# Fitting an antibody to the helices of an RGS domain

How does an antibody settle onto a helical surface where nonpolar patches lie among charged side chains? It has to cover the patches without stripping water from charges it cannot pair. The target here is the RGS domain of regulator of G-protein signaling 1 from Xenopus laevis, and the binder is an antibody Fv.

Target sequence: SLEKLLVSEEGQAVFRAFLKSEFSEENIEFWLACEDYKATNDSEELRCKANVIYQEFIQPNANKQINIDFSTRNSVTKDLLEPTKATFNGAQKMIFILMERDSYPRFLKSEIFFRLA

Starting design: VH: QVQLQQSGPRLVRPSQTLSLTCAISGDSKSFRLAYWSWIRQSPSRGLEWLGRTFGLVIGSNDYAVSVKSRITVNPDTSRNQFTLQLNSVTPEDTALYYCARDLFSLGRFLAYYFDYWGQGTLVTVSS VL: QSALTQPASVSGSPGQSITISCTGTSSDVGYFDYVNWYQQHPDKAPKVLLYETSKRPSGVSSRFSGSKSGNTASLTISGLQAEDQADYHCSSDTLGFIPVFGGGTKLTVL

Modelled complex:
């Protein structure tokens, strides 16, 4: 399963390599940034990371803008004033589902997956 | 233990293509689960990362913006090697070129550092 | 110019402690523990000294330690020895997973 794949550093690296070949690596990069964000304990560090993640992946014209719906984008934007560990949970879940339903089935049939098995 | 052995010409004329090869020996499973990079070093710019490939598989390359239009990394899983090609070189590309293994670190999500390096190849670009 | 700022040179006497700084931004040094340090002796390839700001690979002396504060990472060498004379490079990854290096610091042991 995609959940099991993303538990390991090997799985993360392999899946990123596949997504890079399809020009969609922002999805796993965002997902991983959110995992690091949720592991952050210092409140000032958390606030700063939230702004960096928003700027890189979410804001209009972000370099690596992820494909999330308007409602989810607005919710994240509002939460940036007082971010919590949960600020990106909705967006992260949406991106996981996108990868699970779209990219992951193709990954299982890819040369990258076959060569590393 | 992983060893990286570089080969290739040391003199290249301006406007031509610089081509270097890095051959990998040691634990073959480790080579499939790592990134493999090219890095260069010059007195004026210091160390400069150029690009990488994952598991020596085509389609999994990242390139530095500064060289993205001119660089190709050609992986070859069957020979455990990868090649740097840098097109349209100028004297500004004169540098000591290294290949290196990127060690992926769990718990730091795709954090990279270079734990094994090739011996280096000094490439001079001049007419 | 490099994305990370290091002093061009530092010096110390045998037995002293010295510190080499590496200053970047919030997104490369301040918020993430991605700073690595490399030691490079003349005519040799760099060798990783520290990774993830403060972790030492097997075989690296405990005289080498790392830390960060704000947007500045620091390499500290205690009990300075003649063989420590070398160039020292910091590097970091950004969220784009692109390595950047500092300009390097030449350490002279007097």

Binder residues are marked heavy or light, and numbering runs sequentially along each chain, not by an antibody scheme. Nothing here is measured: the complexes are predicted, and each outcome is computed from the modelled interface. Every variant is made from, and compared with, the working design, the best so far.

## Around CDR-H3 and CDR-L3

Q: Heavy L106 lies against target E9, and light L95 against target V52 and E56. What follows from heavy L106D with light L95T?

A: The variant is a far poorer predicted binder, with no reliable placement on the target. Threonine may offer target V52 too little nonpolar surface, but this pair cannot separate the swaps.

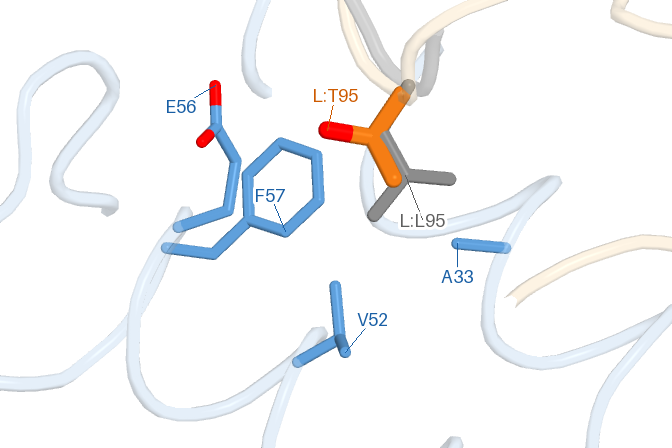
Light L95T, old side chain gray and new orange, with target A33, V52, E56 and F57 in blue. These views use one predicted model apiece and draw its polar contacts as dashes; only those that persist from model to model count as bonds in the text.

Q: Heavy L33 grazes target E10, V14 and L116, while heavy L110 rests on target L32. What about heavy L33R with L110R?

A: The prediction is about level, so the start stays. Heavy R33 forms a salt bridge with target E10, and heavy R110 still covers target L32, now hydrogen bonding to its backbone. Losses elsewhere may offset these gains.

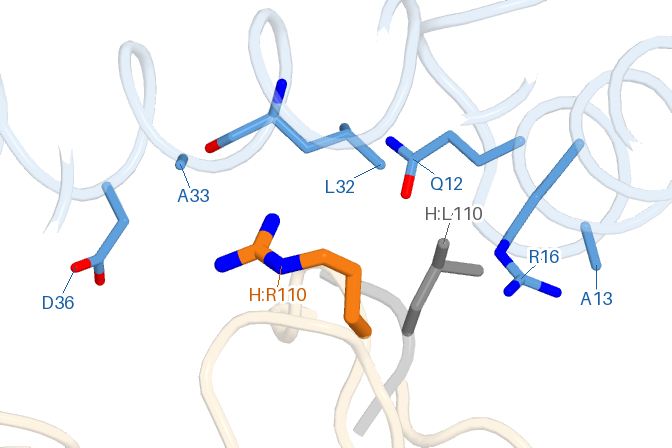
Heavy L110R with target Q12, R16, L32 and D36.

Q: Heavy F109 contacts target L32, and light F97 contacts target R16 and E29. How do heavy F109Y and light F97N fare together?

A: They underperform in silico and yield no trustworthy pose. Losing the light-chain ring is a plausible cause, though unproven.

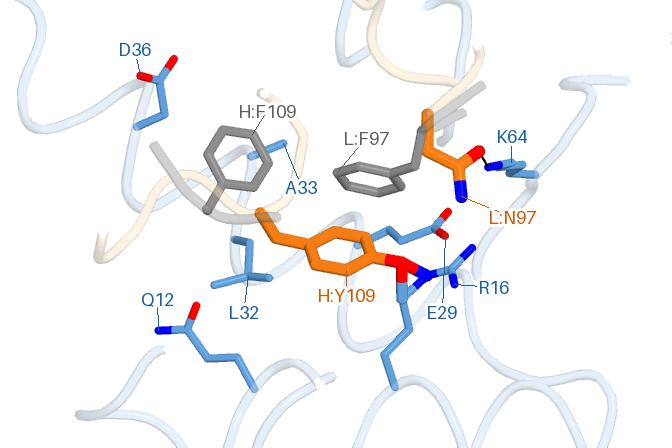
Heavy F109Y and light F97N with target R16, E29, L32 and D36.

Q: Suppose only the ring on target L32 changes, through heavy F109Q?

A: The variant roughly ties and is not kept. The binder shifts, and heavy Q109 only brushes target D36. New contacts from heavy L33, Y35 and L56 may compensate, so this ring seems dispensable.

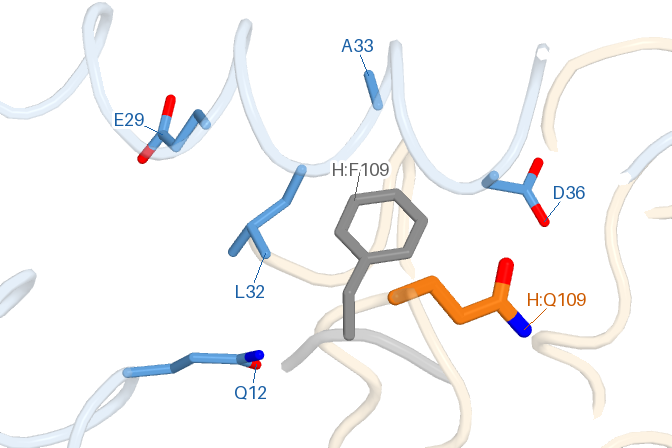
Heavy F109Q with target E29, L32 and D36.

Q: Heavy L106 meets target E9 through both packing and a backbone hydrogen bond. What does heavy L106N do?

A: Little changes in the prediction, and the start remains the working design. The packing goes but the bond survives, suggesting that the leucine side chain adds little.

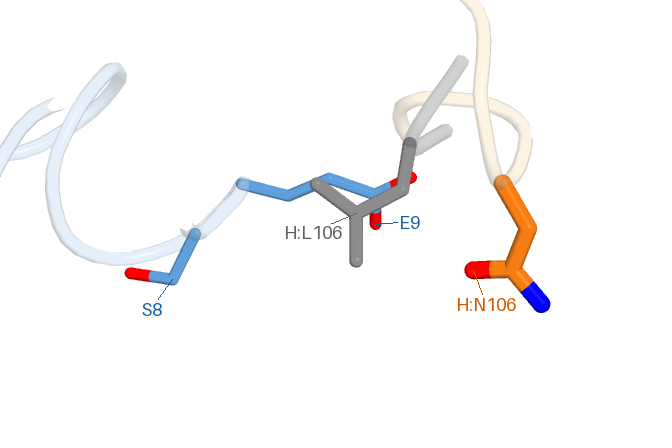
Heavy L106N with target S8 and E9.

Q: Heavy R32 hydrogen bonds to the backbone of target R115, and light L95 touches target V52 and E56. What comes of heavy R32S with light L95I?

A: This variant comes out ahead in the prediction and becomes the working design. Heavy S32 hardly reaches target R115, but light I95 keeps the old contacts and adds target A33, I53 and F57. Isoleucine's branching probably suits this largely nonpolar patch, although either swap could contribute.

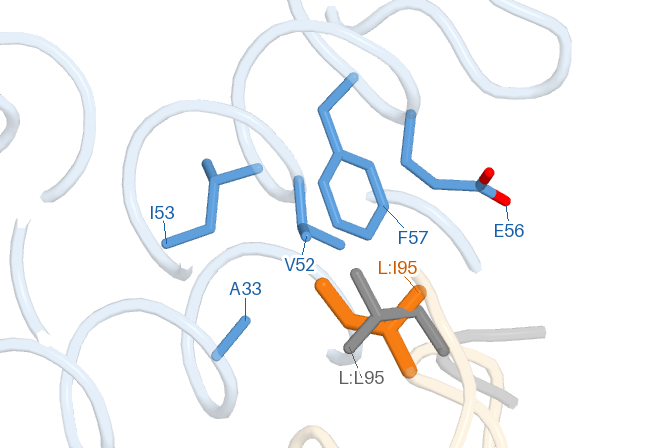
Light L95I with target A33, V52, I53, E56 and F57.

## CDR-L1 and the heavy-chain loops

Q: Heavy F54 now covers target V14, A17 and I112. Light Y31 lies against target A33, D36, K49, V52 and I53, hydrogen bonding to the A33 backbone. What of heavy F54Y with light Y31G?

A: The pair falls far behind in the prediction, without a dependable pose. Glycine removes a well-surrounded ring, and the added heavy-chain hydroxyl faces nonpolar residues; either could be costly.

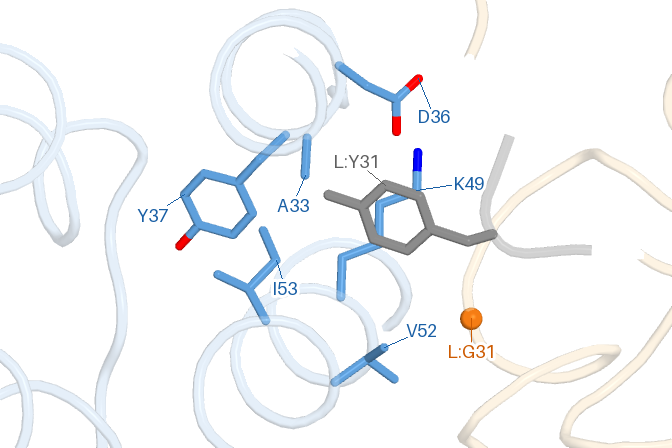
Light Y31G with target A33, D36, K49, V52 and I53.

Q: Light S27 skims target V52 and Q55, near the patch under light Y31. How does light S27M with Y31R compare?

A: It is a poorer predicted binder. The pose moves, and both new side chains pack only against target V52. The likely cost is the tyrosine's broader fit, which methionine does not replace.

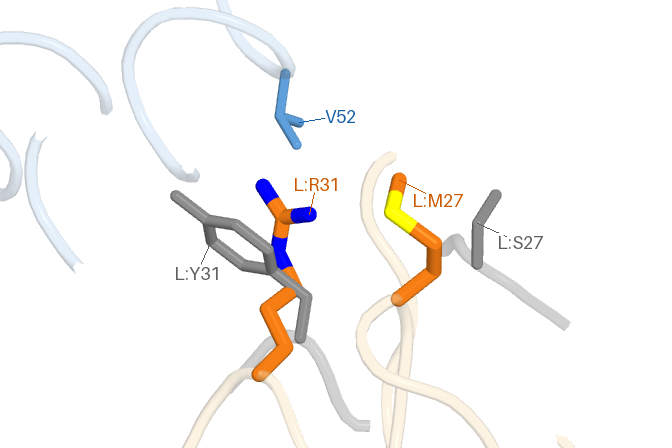
Light Y31R and S27M with target V52, the old binder overlaid on the new pose.

Q: Heavy G107 has no consistent partner in the working design, and light S27 lies at the edge of target V52 and Q55. What happens with heavy G107I and light S27V?

A: They underperform badly in silico, and no convincing complex emerges. The old contacts do not explain this; perhaps the heavy loop needs glycine's small size or backbone freedom.

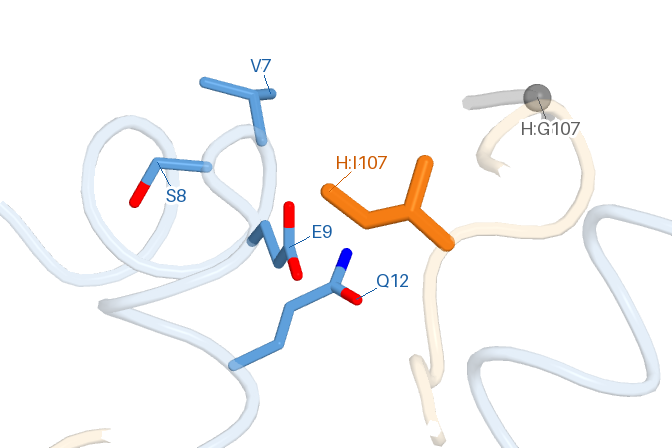
Heavy G107I with target V7, S8, E9 and Q12, the old binder overlaid on the new pose.

## Facing target E9, E10 and R16

Q: Heavy L106 now only grazes target E9. What does heavy L106D do alone?

A: It outperforms the working design in silico by a wide margin and replaces it. Heavy D106 still scarcely meets target E9, which gains a hydrogen bond from the heavy S105 backbone but also a nearby like charge, light E52. These contacts hardly explain so large a gain. The earlier loss with this swap now points toward light L95T, though the background differs.

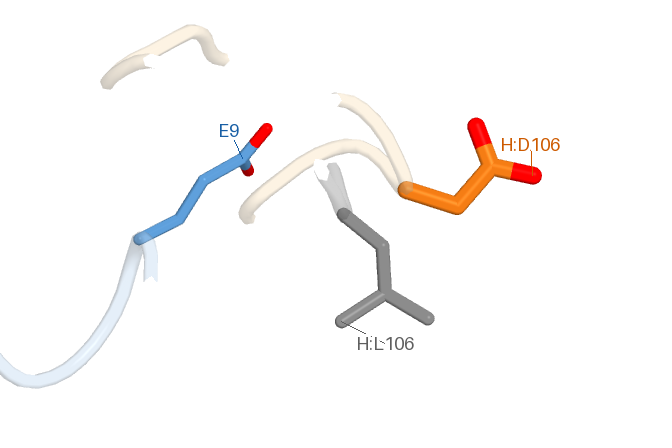
Heavy L106D with target E9.

Q: Heavy F104 rests on target E10 and A13. How does heavy F104R fare beside these acidic residues?

A: Predicted binding is far poorer, even though heavy R104 forms salt bridges with target E9 and E10. Such pairs must compete with water, and may not repay the loss of ring packing on target A13.

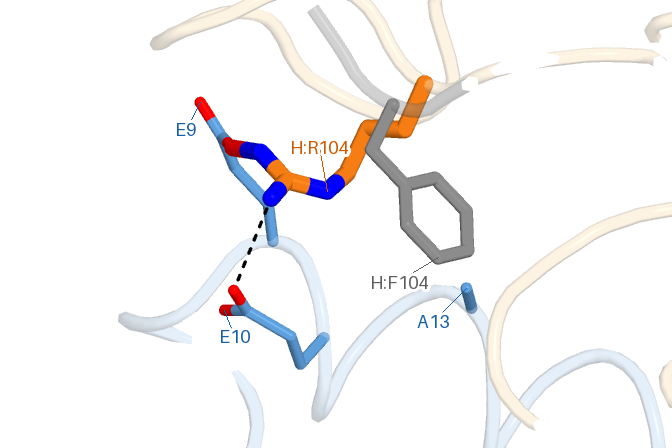
Heavy F104R with target E9, E10 and A13.

Q: Heavy S32 has no stable contact, and heavy R52 sits near the like charge of target R16. What about heavy S32I with R52D?

A: The prediction is essentially unchanged, and neither swap is kept. Heavy I32 brushes target L116, while heavy D52 finds no lasting partner. The apparent repulsion probably costs little.

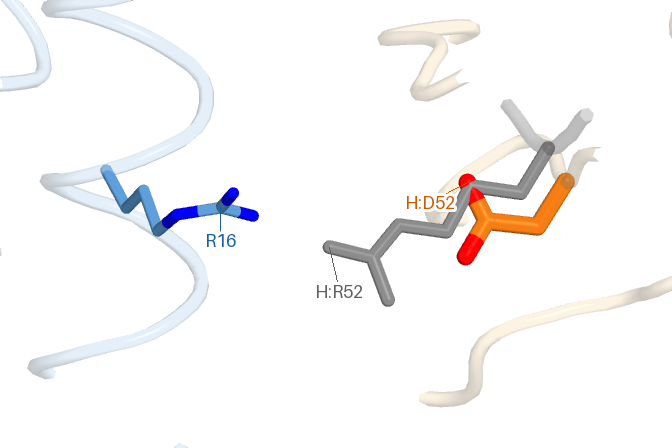
Heavy R52D with target R16.

## The light-chain patch and the heavy-chain margins

Q: Heavy N61 just reaches target K20, and light I95 sits on target A33, E56 and F57. What follows from heavy N61D with light I95K?

A: The variant comes out far behind in the prediction and cannot be placed reliably. Although each new charge has an opposite nearby, lysine may be partly buried in a nonpolar patch. Neither swap is tested alone.

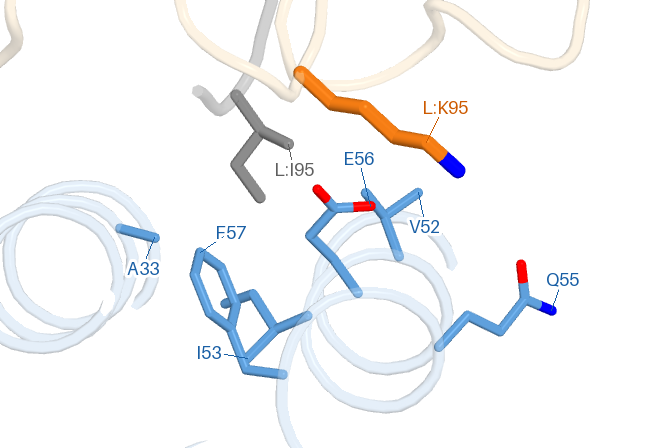
Light I95K with target A33, V52, I53, E56 and F57.

Q: Heavy F109 now leans on target E35 and D36, and the light G96 backbone hydrogen bonds to target R16. What of heavy F109P with light G96S?

A: This is a better predicted binder, and both swaps carry forward. Heavy P109 meets target L32, while light S96 hydrogen bonds to target E56 and touches K64. Heavy L110 also gains packing on target Q12 and R16. Proline may steady its loop and serine may add a polar anchor, but the credit cannot be divided.

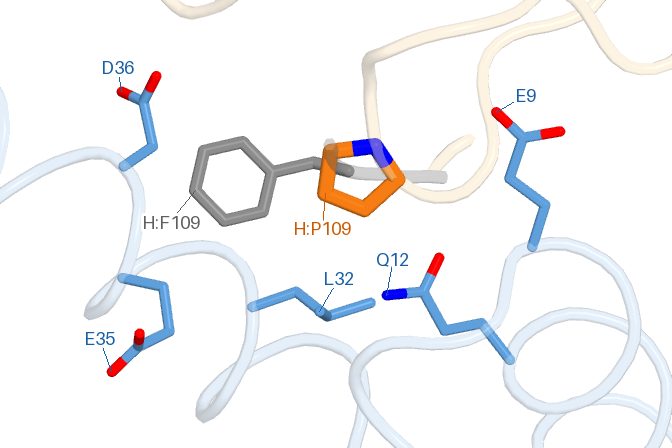
Heavy F109P with target Q12, L32, E35 and D36.

Q: Light Y31 still spans target A33, D36, K49, V52 and I53. What does light Y31D do?

A: It underperforms severely in silico, leaving no credible pose. Aspartate is probably too short to cover the patch, and would bring negative charge near target D36.

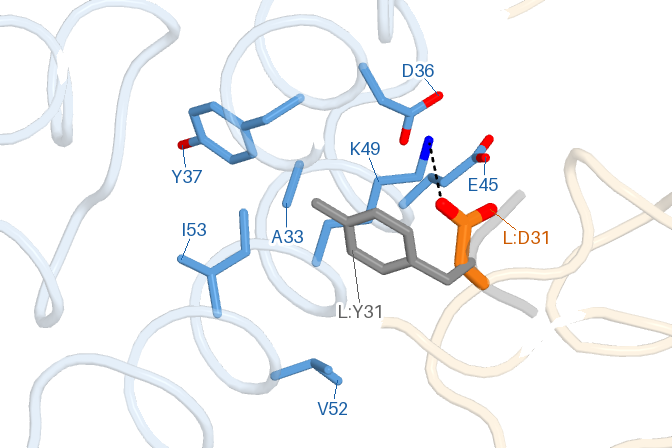
Light Y31D with target A33, D36, K49, V52 and I53.

Q: With light Y31 on that same patch and heavy N61 grazing target K20, how does heavy N61E with light Y31E compare?

A: It trails far behind in the prediction. Heavy E61 remains marginal, while light E31 contacts target C48 and K49, close to the like charge of E45. Losing the ring's packing and its hydrogen bond to target A33 is the likeliest reason.

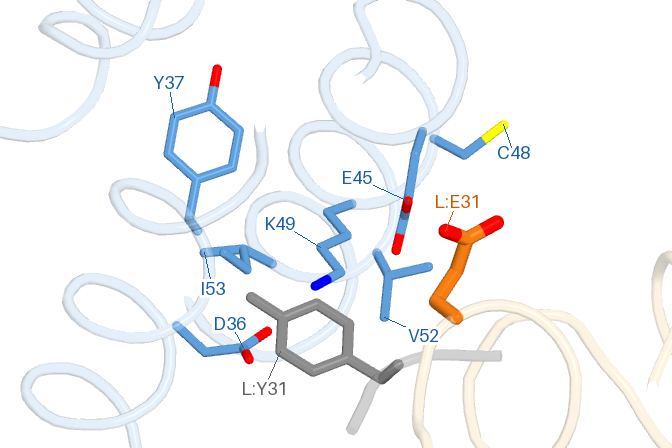
Light Y31E with target D36, E45, C48 and K49.

## The whole interface

The best design carries heavy R32S, L106D and F109P with light L95I and G96S. It is a far better predicted binder than the start, and its interface is modelled with confidence.

Final design: VH: QVQLQQSGPRLVRPSQTLSLTCAISGDSKSFSLAYWSWIRQSPSRGLEWLGRTFGLVIGSNDYAVSVKSRITVNPDTSRNQFTLQLNSVTPEDTALYYCARDLFSDGRPLAYYFDYWGQGTLVTVSS VL: QSALTQPASVSGSPGQSITISCTGTSSDVGYFDYVNWYQQHPDKAPKVLLYETSKRPSGVSSRFSGSKSGNTASLTISGLQAEDQADYHCSSDTISFIPVFGGGTKLTVL

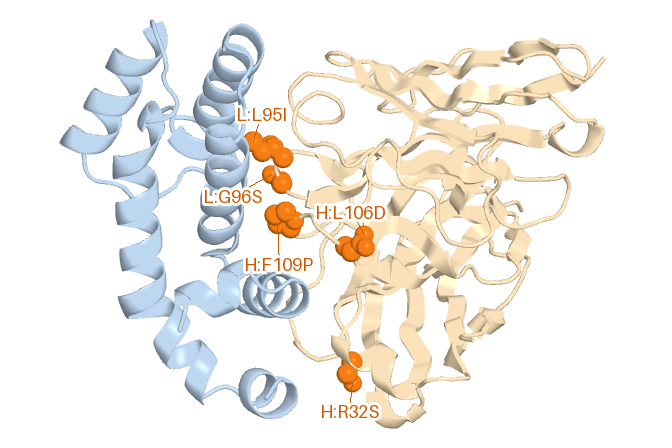
The final complex, target pale blue and binder pale orange, with side chains that differ from the start as orange spheres.

What does this target want? The predictions favor tyrosine at light 31 and a branched nonpolar side chain, isoleucine, at light 95, together covering target A33, V52 and I53. Beside them, light S96 bonds to target E56, while light F97 and heavy P109 and L110 gather on target L32.

Heavy F54, L56, V57 and F104 supply nonpolar cover for target A13, V14, A17 and I112, and heavy D62 pairs with target R16 and K20, although several of these positions go untested. The predictions also favor aspartate at heavy 106, for unclear reasons, and perhaps glycine at heavy 107.

They disfavor replacing light Y31 or heavy F104 with the charged side chains tried and, less certainly, making light 95 polar. On this surface, a nearby opposite charge is a poor reason to give up good nonpolar packing.